# Shaping a minibinder against a Chloroflexota insertion element protein

The target is an insertion element protein from Chloroflexota, possibly a single domain of it.

Target sequence: MSTPSQPEENIEDDPNEVAYEVKACARCRSTEIDRTEGFHPFGRWWCRSCDRAFMIPSLQIRILASHEMPPRSWHWE

Starting binder, a helical design of 80 residues: SEEDELIRELIEFFEELLKEMEEFFKKYGDEEKAEKVLEEAWEDFEEAIKNNPRSAKFYLEELKEYFKEFNNYVEKKKKQ

The two are predicted to dock like this:
Amino acid sequence: MSTPSQPEENIEDDPNEVAYEVKACARCRSTEIDRTEGFHPFGRWWCRSCDRAFMIPSLQIRILASHEMPPRSWHWE
Amino acid sequence: SEEDELIRELIEFFEELLKEMEEFFKKYGDEEKAEKVLEEAWEDFEEAIKNNPRSAKFYLEELKEYFKEFNNYVEKKKKQ
């Protein structure tokens, strides 16, 4: 009888990965941004890292395993 | 190319948007603060296009949506 092995759940890589286009601060690239509900005169985005409003997010690629859910704080499509 | 045409359209739209915002804030708001924020917006725009020219359609759609909301804001201020 060969040695039994115990596969570790977090060692097996999922070969299926999903790429997300995530909105981020144009300057510091942080995904810690908020989209305001109403109009904001200097942009509808706020960067919590830079403490500033901005108009145009950067688009960043984030890769997750197919079984993972994007964080709720991300703004993605 | 199609991408070059989108980038040209985007730049023209953003320039018009910033001009409209500047004119509005001169009339109804804090001109000094607005000027600084709009300069920063232009710098962010240039960096975004430089780093992500393939995203020009996304940027254009985002700015068009903002402009619609800006126009609604302007109309509300005119009635106050």
């Amino acid at each position: 009888m060969s040695t039994p092995s115990q596969p570790e759940e977090n060692i097996e890589d999922d070969p299926n990965e999903v790429a997300y286009e995530v909105k981020a601060c144009a300057r510091c690239r942080s995904t810690e941004i908020d989209r305001t509900e109403g109009f904001h005169p200097f942009g509808r985005w706020w960067c919590r890292s830079c403490d500033r409003a901005f108009m145009i997010p950067s688009l960043q690629i984030r890769i997750l395993a197919s079984h993972e859910m994007p964080p709720r704080s991300w703004h993605w499509e | 190319s199609e991408e070059d045409e989108l980038i040209r359209e985007l730049i023209e739209f953003f320039e018009e948007l910033l001009k409209e915002m500047e004119e509005f804030f001169k009339k109804y708001g804090d001109e000094e603060k607005a000027e600084k924020v709009l300069e920063e917006a232009w710098e962010d725009f240039e960096e975004a296009i430089k780093n992500n020219p393939r995203s020009a359609k996304f940027y254009l759609e985002e700015l068009k949506e903002y402009f619609k909301e800006f126009n609604n804001y302007v109309e509300k201020k005119k009635k106050q």

The site combines strands and loops. The target offers nonpolar surface at Phe39, Pro41, Phe42, Met55, Ile56 and Pro57, along with positive charges at Lys23, Arg27, Arg29, Arg44 and Arg52.

All structures and binding outcomes here are computed predictions, and none has been measured. Each trial changes the working design, meaning the best so far, and is compared with it. Residues belong to the binder unless identified as the target's.

1. Would F58Q/E62D make a stronger or a weaker candidate for binding? Neither; it is predicted to be about equivalent. On helix 3, Phe58 lies against target Lys23, Pro57 and Leu59, and Glu62 forms a salt bridge with target Arg35. Neither replacement holds a lasting contact, but a new bridge from Glu65 to target Arg44 may compensate. The starting binder remains the working design.

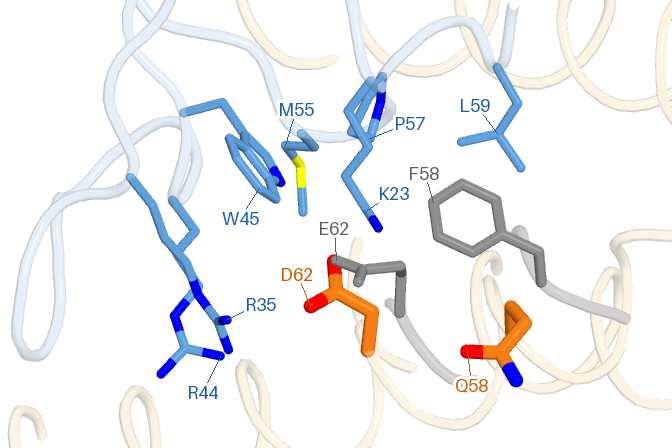
F58Q/E62D near target Lys23, Arg35, Pro57 and Leu59, with old side chains gray, new ones orange and target residues blue. Only one of the repeated predictions is pictured each time, with dashes for its possible hydrogen bonds; some don't hold up in repeat predictions, and the text doesn't count them.

2. Does E47D push predicted affinity up or down? Up. Glu47 on helix 2 only grazes target Arg29, and the shorter aspartate has no regular partner. The benefit may be indirect: Tyr59 gains a hydrogen bond to the backbone of target Pro57, Glu62 meets target Trp45, and Glu69 meets target Gly38. E47D enters the working design.

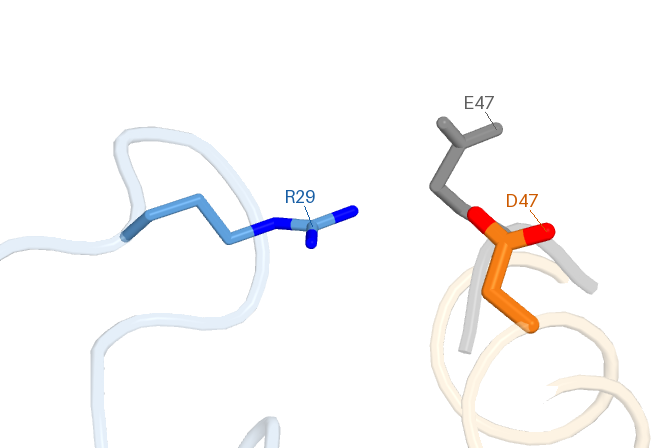
E47D beside target Arg29.

3. Does Y66L/F70E give better affinity than the working design has? No, predicted affinity is far poorer. Tyr66 on helix 3 nestles among target Phe39, Gly43, Arg44 and Met55 and hydrogen-bonds to the target backbone at His40 and Gly43. Phe70 also rests on target Phe39. The variant cannot be placed reliably, plausibly because two rings disappear and a charge arrives beside nonpolar surface. The pair is dropped.

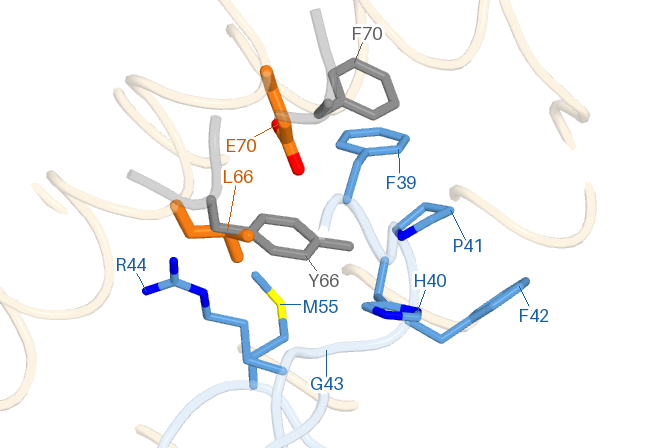
Y66L/F70E with target Phe39, Gly43, Arg44 and Met55.

4. Could F45Q/F70N boost binding? No, it is expected to reduce binding greatly. Phe45 on helix 2 covers target Ile56, as Phe70 covers target Phe39. With polar amides at both positions, no dependable binding arrangement emerges. Lost hydrophobic packing is a likely cause, though the two substitutions cannot be judged separately. Both phenylalanines stay.

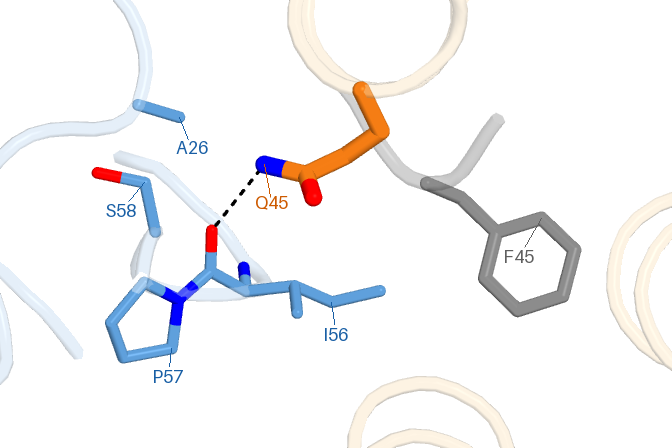
F45Q with target Ala26, Ile56, Pro57 and Ser58.

5. Any binding penalty from Y66V? Yes, a predicted penalty. Of the tyrosine's partners, valine keeps only target Arg44, and the backbone hydrogen bonds vanish. Met21 and Phe25 pick up contact with target Phe39, but apparently cannot make up for the missing ring and hydroxyl. Tyr66 stays.

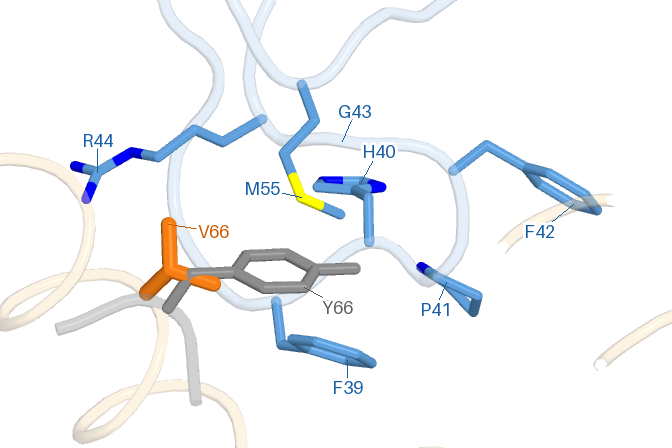
Y66V with target Phe39, His40, Gly43, Arg44 and Met55.

6. Does F25Y/E40Q render the binder less effective? No, it is predicted to bind far more effectively. On helix 2, Glu40 lies against target Arg27, whereas Gln40 rests on target Phe42 and hydrogen-bonds to the backbone of target Ala53. An amide can donate a hydrogen bond where a carboxylate cannot, which may explain the gain even as two salt bridges to target Arg27 are lost. On helix 1, Phe25 sits against target Pro41 and Phe42, while Tyr25 merely brushes target Phe39 and Pro41. Both substitutions join the working design and share the credit.

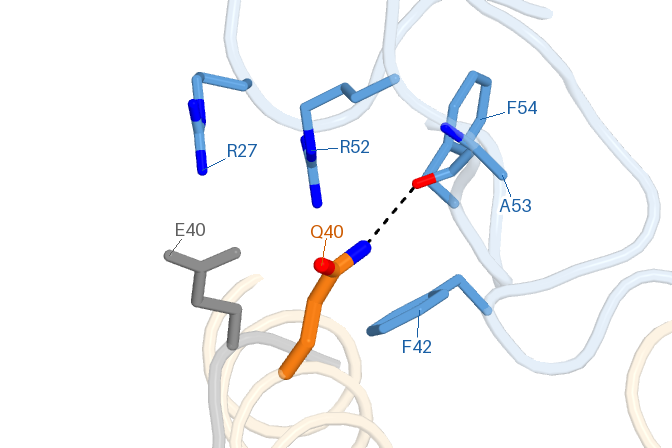
E40Q with target Arg27, Phe42 and Ala53.

7. Would E62A be a stronger or a weaker binder? Much weaker, by prediction. In the working design, Glu62 now forms a salt bridge with target Arg44, hydrogen-bonds to target Trp45 and touches target Pro57. A methyl group can supply neither polar interaction, which probably explains why the variant finds no convincing placement. It is set aside.

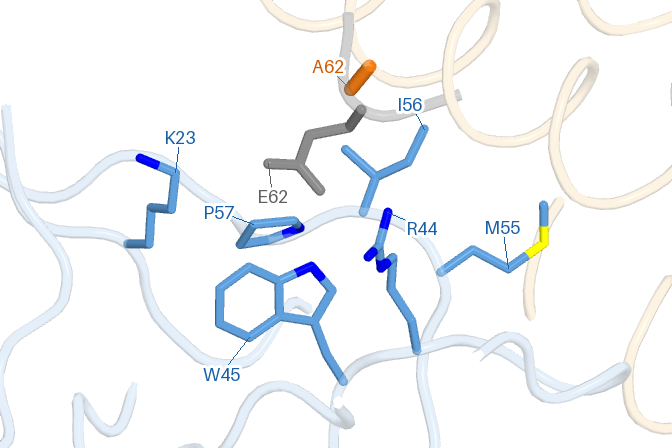
E62A with target Arg44, Trp45 and Pro57.

8. Which way does Q40E/A41F move predicted affinity? Sharply down. Glu40 pairs with target Arg52 but gives up the glutamine's contacts with target Phe42 and Ala53. Next door, Ala41 touches target Met55, and the bulkier Phe41 also reaches target Phe42. The lost hydrogen bond, crowding by the ring, or both could be responsible. Neither change is kept.

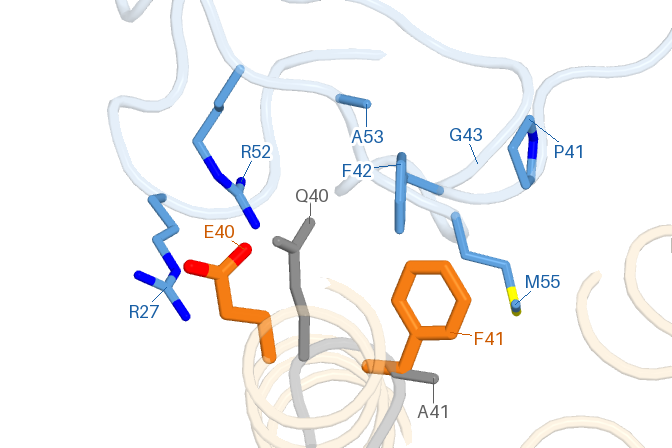
Q40E/A41F with target Phe42, Arg52, Ala53 and Met55.

9. Does F58E/Y66K improve on the working design's affinity? No, computed affinity is far poorer. The rings that meet target Pro57 and Leu59 (Phe58) and target Phe39 and Met55 (Tyr66) both give way to charged groups, and the complex becomes uncertain. Lys66 might also repel target Arg44. The pair is discarded.

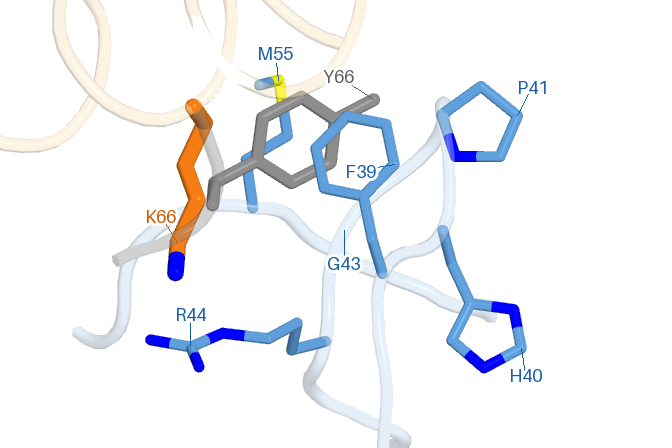
Y66K with target Phe39, Pro41, Arg44 and Met55.

10. Could Y66S strengthen binding? No, modelled binding falls steeply. Tyr66 spans target Phe39, Pro41, Gly43, Arg44 and Met55, with a hydrogen bond to the backbone of target Pro41. Serine only skims target Arg44. A hydroxyl seems of little use without the ring that carries it into place, and the substitution is rejected.

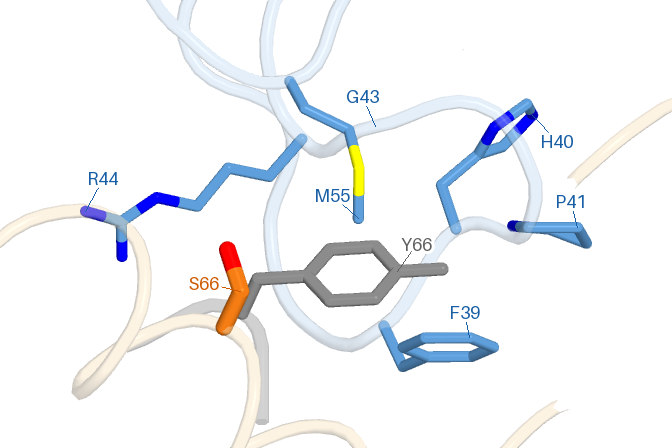
Y66S with target Phe39, Pro41, Gly43 and Arg44.

11. Is there a binding cost to Y66L alone? Yes, a large predicted cost. Leucine preserves nonpolar contact with target Phe39 and Met55, but loses the tyrosine's other partners and its hydrogen bond. Together with valine and serine, this suggests that the position needs reach, a broad ring and a polar tip. Tyrosine is retained.

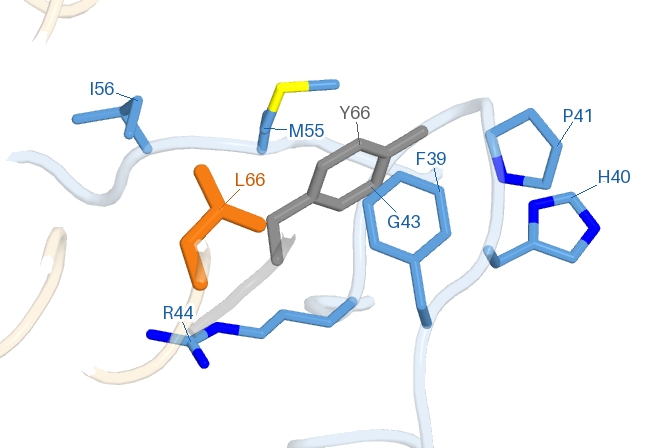
Y66L with target Phe39, Pro41 and Met55.

12. Does F58W make binding less effective? Yes, less effective in the prediction. Tryptophan keeps the phenylalanine's contacts with target Lys23 and Pro57 but loses target Leu59, while Phe14 gains contact with target Ile56. The larger ring may fit this surface less neatly. Phe58 stays.

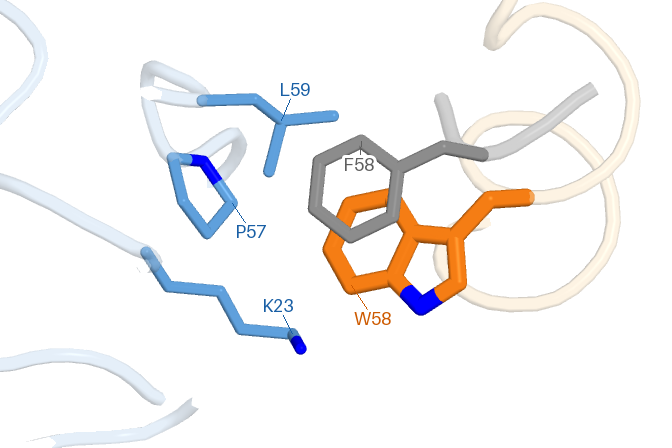
F58W with target Lys23, Pro57 and Leu59.

13. Is Q40L a stronger or a weaker candidate? It is predicted to be far weaker. Leucine still lies on target Phe42 but cannot hydrogen-bond to the backbone of target Ala53, and a restored bridge from Asp44 to target Arg27 does not rescue it. This single change points to the amide as the valuable part of Gln40, which is kept.

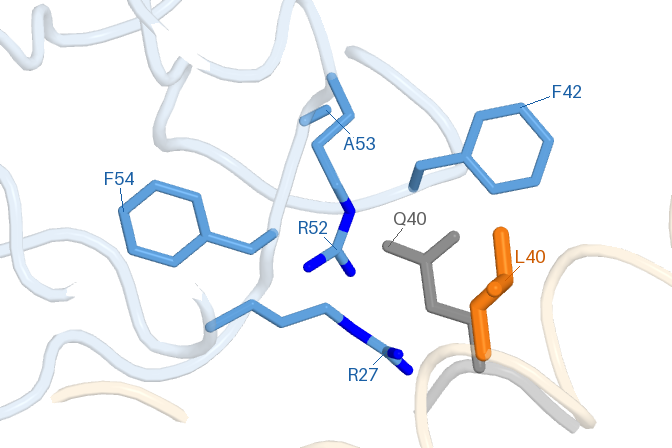
Q40L with target Arg27, Phe42 and Ala53.

14. Does A48G/F58A raise or lower expected affinity? It lowers it greatly. Ala48 on helix 2 lightly touches target Ile56, and glycine loses even that. Ala58 retains only a glancing contact with target Leu59, and Tyr66 parts from target Arg44. Reduced packing and a helix loosened by glycine may both contribute. The working design is unchanged.

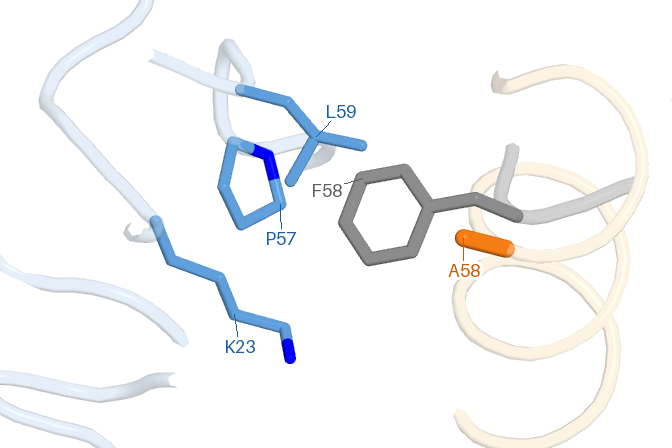
F58A with target Lys23, Pro57 and Leu59.

15. Does E62N give better affinity? No, much poorer predicted affinity. Shorter and uncharged, asparagine loses the salt bridge to target Arg44 and scarcely reaches target Trp45. New contacts from Glu65 to target Arg44 and from Ser55 to target Leu59 do not compensate. Glutamate stays, and its length and charge appear to matter here. Aspartate may have been tolerated in the first trial because Glu62 then had a different partner.

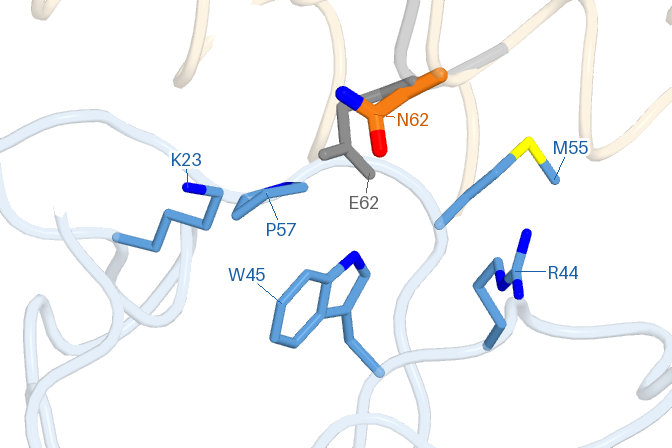
E62N with target Arg44, Trp45 and Pro57.

16. Could Y28Q/N52E boost binding? Yes, a boost is predicted. Position 28 on helix 1 has no persistent target contact before or after. In the loop, Asn52 grazes target Leu59, while Glu52 has no settled partner. Elsewhere, Glu43 regains its bridge to target Arg27, and Asp44 meets target Phe54 and Met55. Added negative charge may suit this basic site, but direct contacts do not explain the gain. Both substitutions are carried forward.

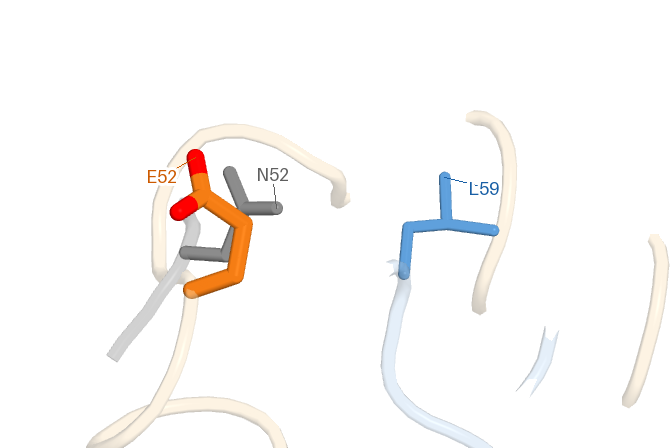
N52E beside target Leu59.

17. Any penalty from V37K? Yes, a heavy one in computed binding. Val37 on helix 2 fits against target Pro41 and Phe42. Lysine keeps only the latter, and Gln40 loses its hold on target Phe42 and Ala53. Although other residues gain contact with target Phe42, the long charged chain seems to disrupt a snug nonpolar fit. Valine stays.

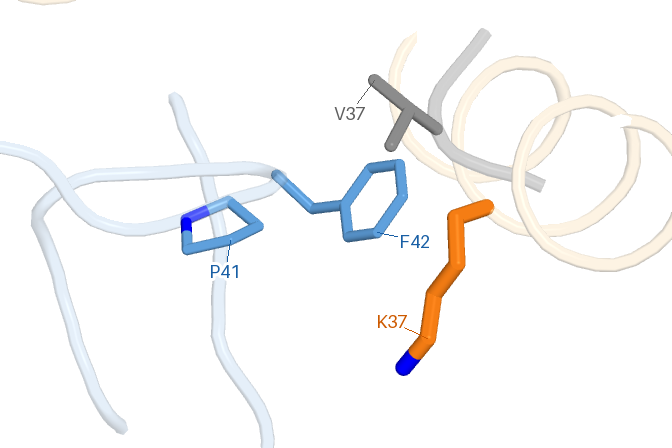
V37K with target Pro41 and Phe42.

18. Does F70P leave the binder less effective? Yes, it is predicted to bind far less effectively. Proline removes the ring that meets target Phe39, and no trustworthy complex results. Lacking a backbone NH, it may also distort helix 3 one turn from Tyr66. The substitution is dropped.

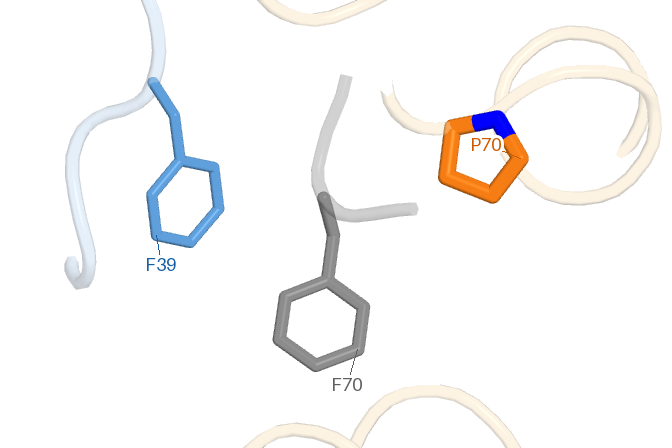
F70P beside target Phe39, with the variant laid onto the earlier design's pose.

19. Would A48L make a stronger or a weaker binder? Stronger, according to the prediction. Ala48 touches only target Ile56, while leucine reaches target Ala26, Ile56 and Ser58, probably filling space that alanine leaves open. Asp44 loses its contacts with target Phe54 and Met55, but Phe14, Met21 and Tyr25 gain contacts with target Ile56, Met55 and Pro41, respectively. A48L is kept.

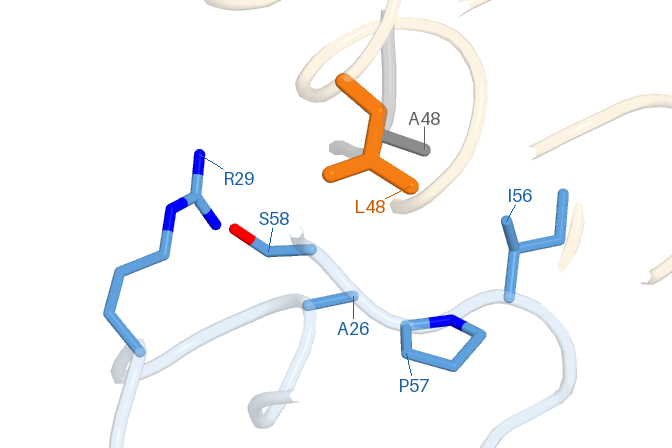
A48L with target Ala26, Ile56 and Ser58.

The best design overall carries F25Y/Y28Q/E40Q/E47D/A48L/N52E. Its interface is modelled with confidence, and it is predicted to bind far better than the starting binder.

Final sequence: SEEDELIRELIEFFEELLKEMEEFYKKQGDEEKAEKVLEQAWEDFEDLIKNEPRSAKFYLEELKEYFKEFNNYVEKKKKQ

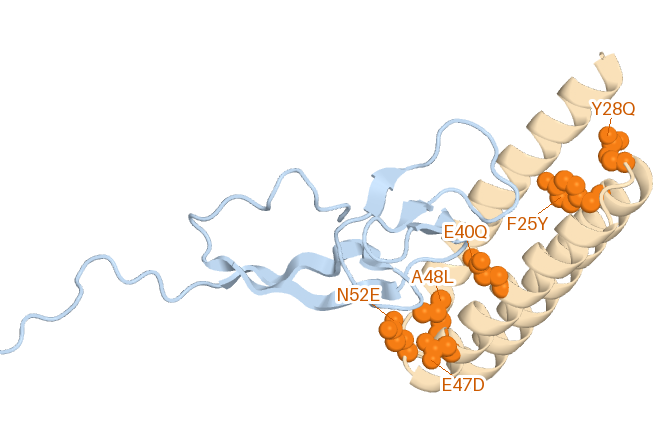
The final complex, with the target pale blue, the binder pale orange and side chains that differ from the start as orange spheres.

The predictions favor a nonpolar face with well-placed hydrogen bonds. On helix 3, they favor tyrosine at 66 against the target loop from Phe39 to Arg44, and glutamate at 62 for target Arg44 and Trp45. Phe70 covers target Phe39, and phenylalanine is preferred to tryptophan at 58, although glutamine is tolerated there in one early pair.

On helix 2, they favor compact Val37 against target Pro41 and Phe42, the Gln40 amide for the backbone of target Ala53, and Leu48 alongside Phe45 over target Ile56. Acidic residues appear to suit the edges: in the final model, Asp44 pairs with target Arg52, and Asp47 and Glu52 with target Arg29.

The predictions argue against shrinking Tyr66, removing the charge at 62 or the amide at 40, placing lysine at 37 or proline at 70, and replacing two interface rings at once.